Sequence changes in a minibinder against Paenibacillus L-2,4-diaminobutyric acid acetyltransferase

W137, a tryptophan on a β-strand, is the most distinctive residue of the site studied on Paenibacillus L-2,4-diaminobutyric acid acetyltransferase.

Target sequence: MTRESISCRKPQKEDGAAVWRLVKETGTLDLNSVYCYILLCDYFKETCVIAEADGEIAGFVSAFRPPEHPDRLFVWQIAVSPGKQRRGIGRMLLQELLSRVEPDTIRHIEATISPSNAASRALFLSLAKREKLECHWSAGYRTSLFPAEQAHEEELLYKLGPLSDQSAVR

Starting binder sequence: SQINADAGDFTKKELVEIFIDLLEQMNRQFEEKLKKAKESGESVEDVIEERKEMLKTFDIMYENALNQ

The 68-residue binder began with an N-terminal loop that ran along the target strand containing I78. Its two helices lay against target W137, the P115 loop and the helix bearing R121. All structures and binding outcomes described here came from computational prediction, and none was measured. Each mutant was compared with its parent, the best design at that point.

1. Q2A/M54K was predicted to improve binding and became the parent. In the binder's N-terminal loop, Q2 had hydrogen-bonded to the backbone of target D30, W76 and I78, whereas alanine only grazed the region. Binder S1 also lost contacts, but I3 and D9 gained hydrogen bonds to target N117 and G88, suggesting that the loop had resettled. In helix 2, lysine lay against target W137 as methionine had. Neither change was tested alone, so the credit could not be assigned.

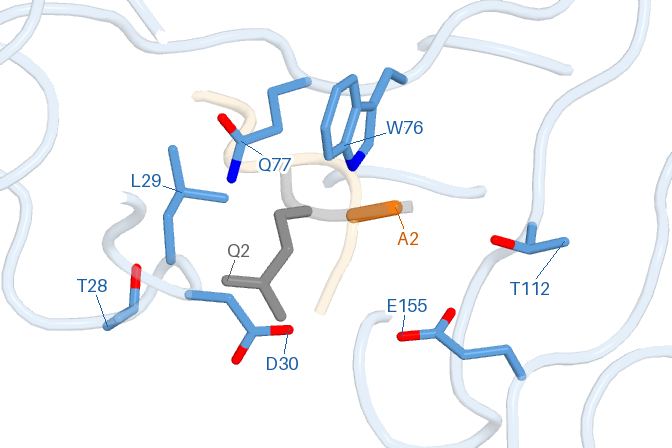
Q2A is shown with the old side chain in gray, the new one in orange and target residues, including L29, D30, W76 and Q77, in blue. In every panel, a dashed line is a polar contact in that particular model; the description keeps to bonds found in a majority of the models.

2. D6P was inferior by the score and was set aside. Proline kept this loop position's contact with target Q85 and added V80, but could not replace the aspartate's hydrogen bond to the R86 backbone. Binder D9 also lost its bond to target G88. New backbone hydrogen bonds elsewhere in the loop apparently did not compensate.

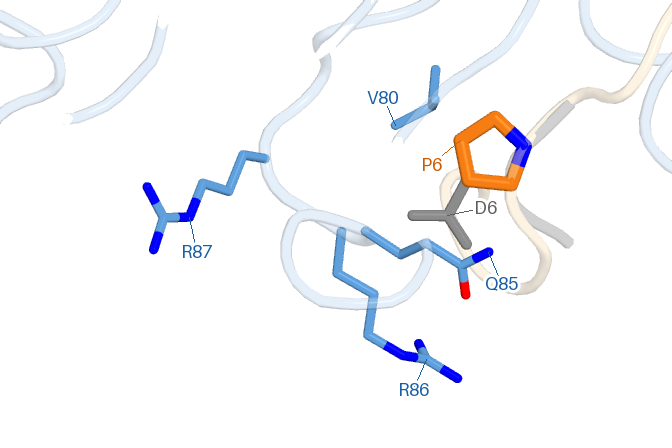
D6P is shown beside target V80, Q85, R86 and R87.

3. I3R/L15D was predicted to impair binding severely. In the parent, loop residue I3 had rested against target I78, I113 and S120, while L15 in helix 1 only brushed target A122. The mutant could not be placed reliably, so its contacts were unknown. A long, charged arginine may have been a poor fit for a largely nonpolar site, although L15D could also have contributed.

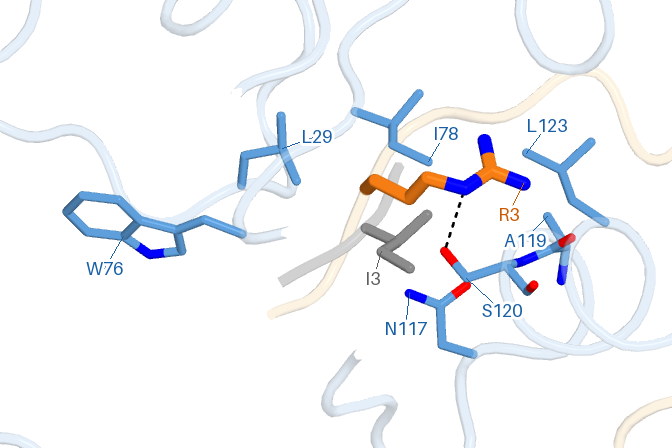
I3R is shown with target residues including I78, N117, S120 and L123.

4. N64F left predicted binding about the same, and the parent was retained. Near the end of helix 2, asparagine had made only glancing contact with target A118 and R121. Phenylalanine settled against target A118 and A119, but this nonpolar contact, accompanied by scattered shifts elsewhere, brought no net benefit.

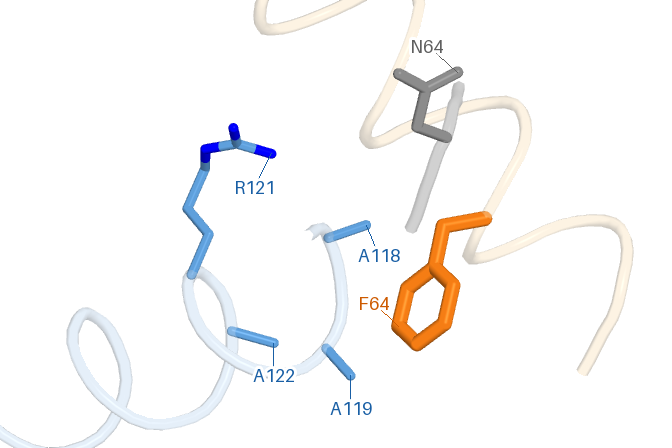
N64F is shown beside target A118, A119, R121 and A122.

5. F19D was superior by the score and was carried forward. This helix 1 position exchanged a nonpolar contact with target L125 for a salt bridge with R121. Binder D21 formed another salt bridge, with target K129, and binder L15 came to rest on target A118. The gain probably reflected the match between acidic side chains and the basic residues of this target helix.

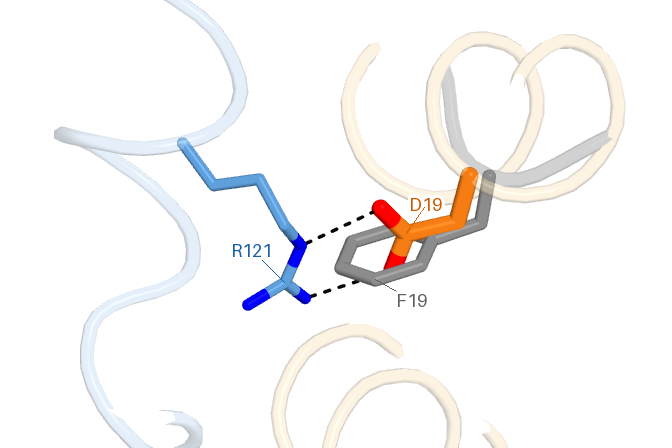
F19D is shown beside target R121, with the old binder laid onto the new pose.

6. Q29A/Q68M was predicted to impair binding and was not kept. In helix 1, Q29 had hydrogen-bonded to the backbone of target C135 and leaned on H136, and alanine maintained neither contact. At the C-terminus, methionine touched target A118 as glutamine had. The contacts thus pointed to Q29A, although this mutant did not isolate it.

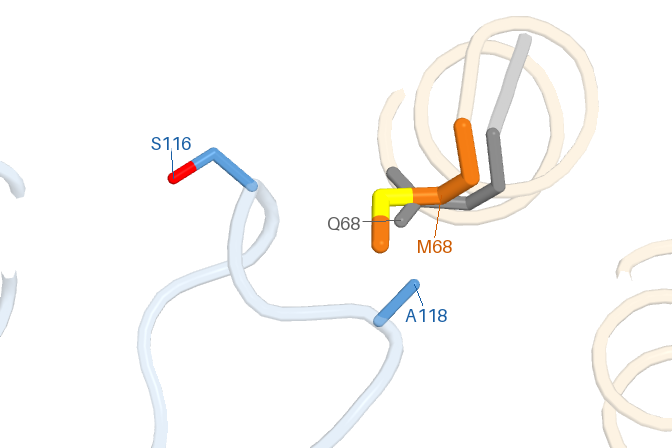
Q68M is shown beside target S116 and A118.

7. N64F, now made in the parent containing D19, was equivalent by the score and was not adopted. Asparagine had contacted target S116, and the aromatic ring reached both S116 and P115. Extra bulk here therefore seemed to be tolerated but unrewarded in both backgrounds.

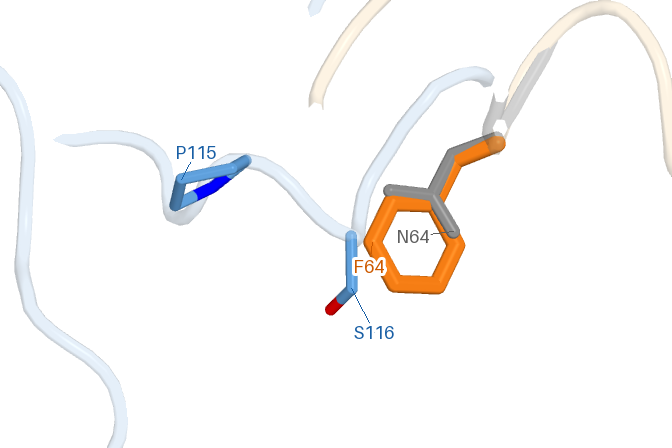
N64F is shown beside target P115 and S116.

8. D9A/K54D was inferior to the parent by the score. Alanine removed the hydrogen bonds from loop residue D9 to the backbone of target R86 and G88. In helix 2, aspartate still touched target W137 but lacked the hydrogen bond that K54 had made to its backbone. A carboxylate can accept bonds from backbone amides, whereas lysine can donate to a carbonyl, so either change could have caused the decline.

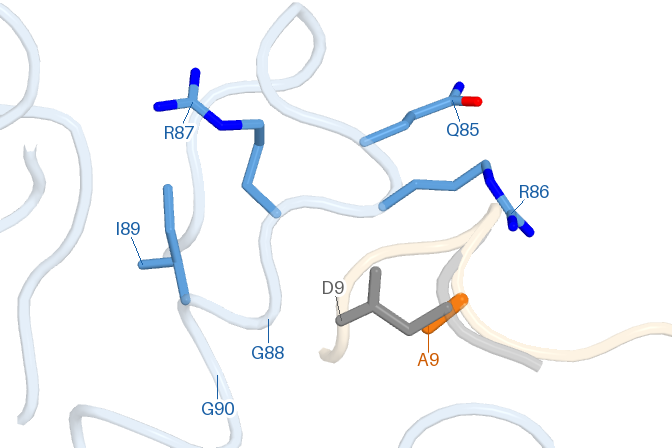
D9A is shown beside target residues Q85 through G90.

9. S1N/G8A had no clear effect on predicted binding, and the parent stood. The binder's first residue traded a hydrogen bond to target N117 for bonds to T28, D30 and E155. Further along the loop, alanine met target R86 more fully than glycine had. The added contacts did not translate into an advantage.

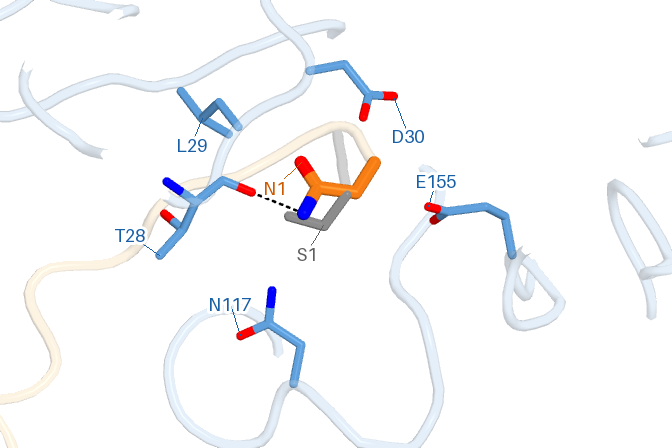
S1N is shown with target T28, L29, D30, N117 and E155.

10. Q68F was comparable to the parent by the score and was not kept. The terminal glutamine had lain on target A118, whereas phenylalanine only skimmed A119. Binder S1 also lost its bond to target N117, which suggested that neither terminal contact contributed much.

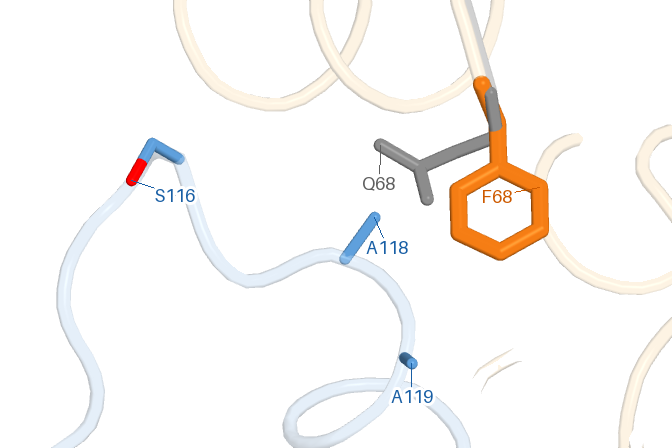
Q68F is shown beside target S116, A118 and A119.

11. S1K/N4Y was predicted to leave binding essentially unchanged and was not adopted. Lysine bonded to target D30 and S116 in place of N117. Tyrosine gave up the asparagine's hydrogen bond to target T28, formed one with Q85 and added contacts with T26 and V80. The main-chain bond between this loop position and target I78 survived, which may explain why so different a side chain was tolerated.

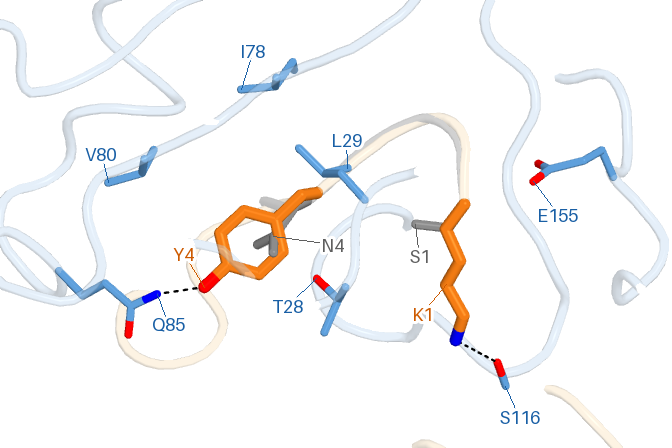
S1K/N4Y is shown with target residues including T28, I78, V80, Q85 and S116.

12. M61F was markedly inferior by the score. In helix 2, methionine had sat among target P115, R121 and W137. Phenylalanine kept all of these and reached target L156, which binder T57 no longer touched. The contacts did not explain so large a decline, though a rigid ring may have fitted this space less well than a flexible chain.

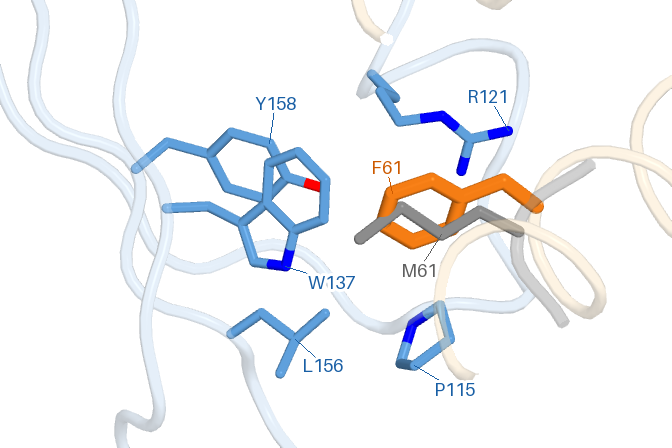
M61F is shown among target P115, R121, W137, L156 and Y158.

13. F10N was predicted to impair binding greatly. From the N-terminal loop, phenylalanine had covered A122, L123 and S126 on the target helix, while asparagine scarcely reached A122. Binder D6 also lost contact with target Q85. The ring probably served as a hydrophobic anchor that a small polar amide could not replace.

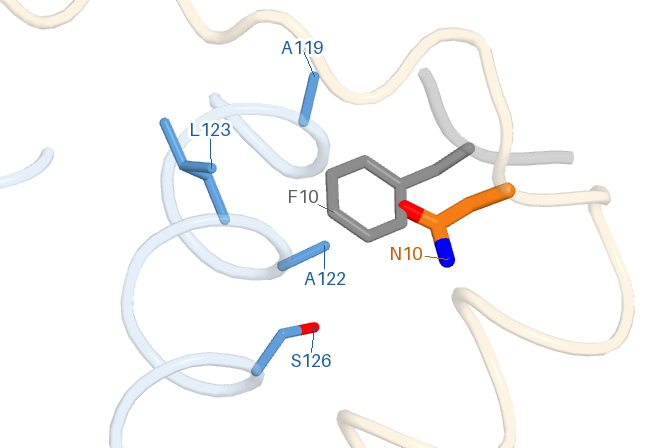
F10N is shown beside target A119, A122, L123 and S126.

14. I18L/N64S was predicted to improve binding and replaced the parent. In helix 1, leucine preserved the isoleucine's contacts with target A122 and L125 and added S126. In helix 2, serine stayed against target S116 and gained hydrogen bonds to R121 and the P115 backbone, while binder I60 came into contact with target P115. Both closer packing and the new polar bonds were plausible causes, and their effects were not separated.

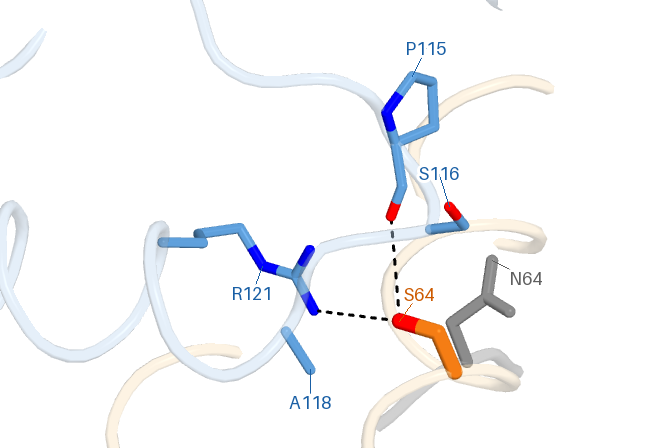
N64S is shown beside target P115, S116, A118 and R121.

15. Q29H was inferior by the score and was discarded. Histidine remained against target H136 but lost the glutamine's hydrogen bond to the C135 backbone, perhaps because its ring could not place a donor in the same spot. A new contact between binder F58 and target W137 apparently did not make up the loss.

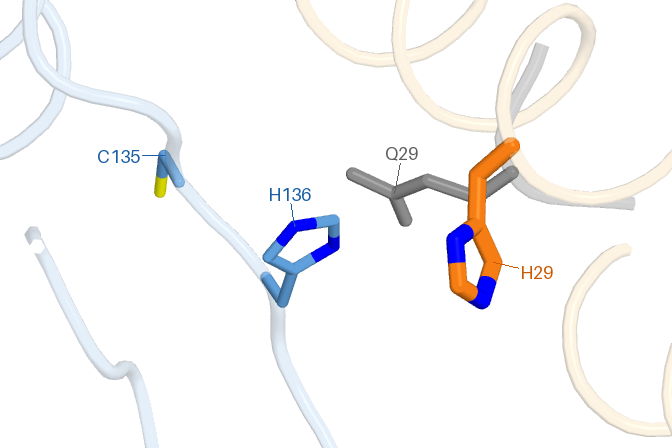
Q29H is shown beside target C135 and H136.

16. Q29I was predicted to impair binding, leaving the parent in place. Isoleucine also touched target H136, but its side chain had no donor for the C135 backbone. Alanine, histidine and isoleucine all lacked this bond and all occurred in inferior mutants, which supported a specific role for the glutamine amide.

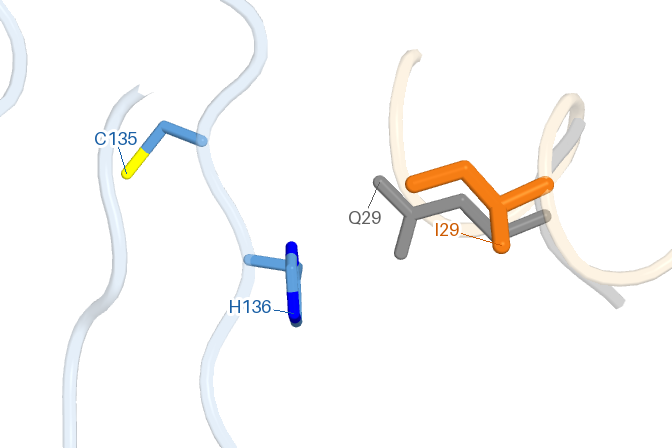
Q29I is shown beside target C135 and H136.

The best design overall was mutant 14, which carried Q2A/I18L/F19D/M54K/N64S. It was far superior to the starting binder by the score, and its interface was predicted with confidence.

Final binder sequence: SAINADAGDFTKKELVELDIDLLEQMNRQFEEKLKKAKESGESVEDVIEERKEKLKTFDIMYESALNQ

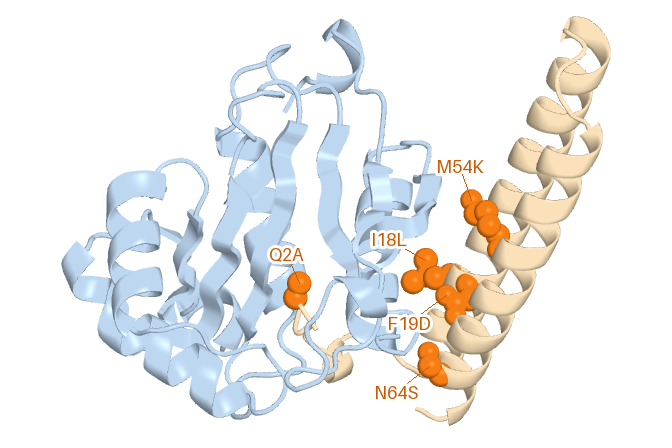
The final complex is shown with the target in pale blue, the binder in pale orange and the side chains that differ from the start as orange spheres.

The predictions favored nonpolar anchors at binder F10, on target A122 and L123, and at binder M61, among target P115, R121 and W137. Binder I3, against target I78, probably served as another, although it was changed only in a pair. The favored polar residues were binder D19 opposite target R121, binder Q29 at the backbone of target C135, and binder D6 and probably D9 along the target's R86 loop. Binder A2, L18, K54 and S64 were favored as members of pairs, with lysine and serine supplying hydrogen bonds to the backbone of target W137 and P115, respectively.

The predictions disfavored a small polar residue at binder position 10, an aromatic ring at 61, proline at 6 and every replacement tried for Q29, as well as I3R/L15D and D9A/K54D. Larger side chains at binder positions 1, 4, 8, 64 and 68 could be accommodated but brought no predicted gain. Overall, the modelled target favored well-fitted anchors, complementary charge and hydrogen bonds to its exposed backbone over added bulk.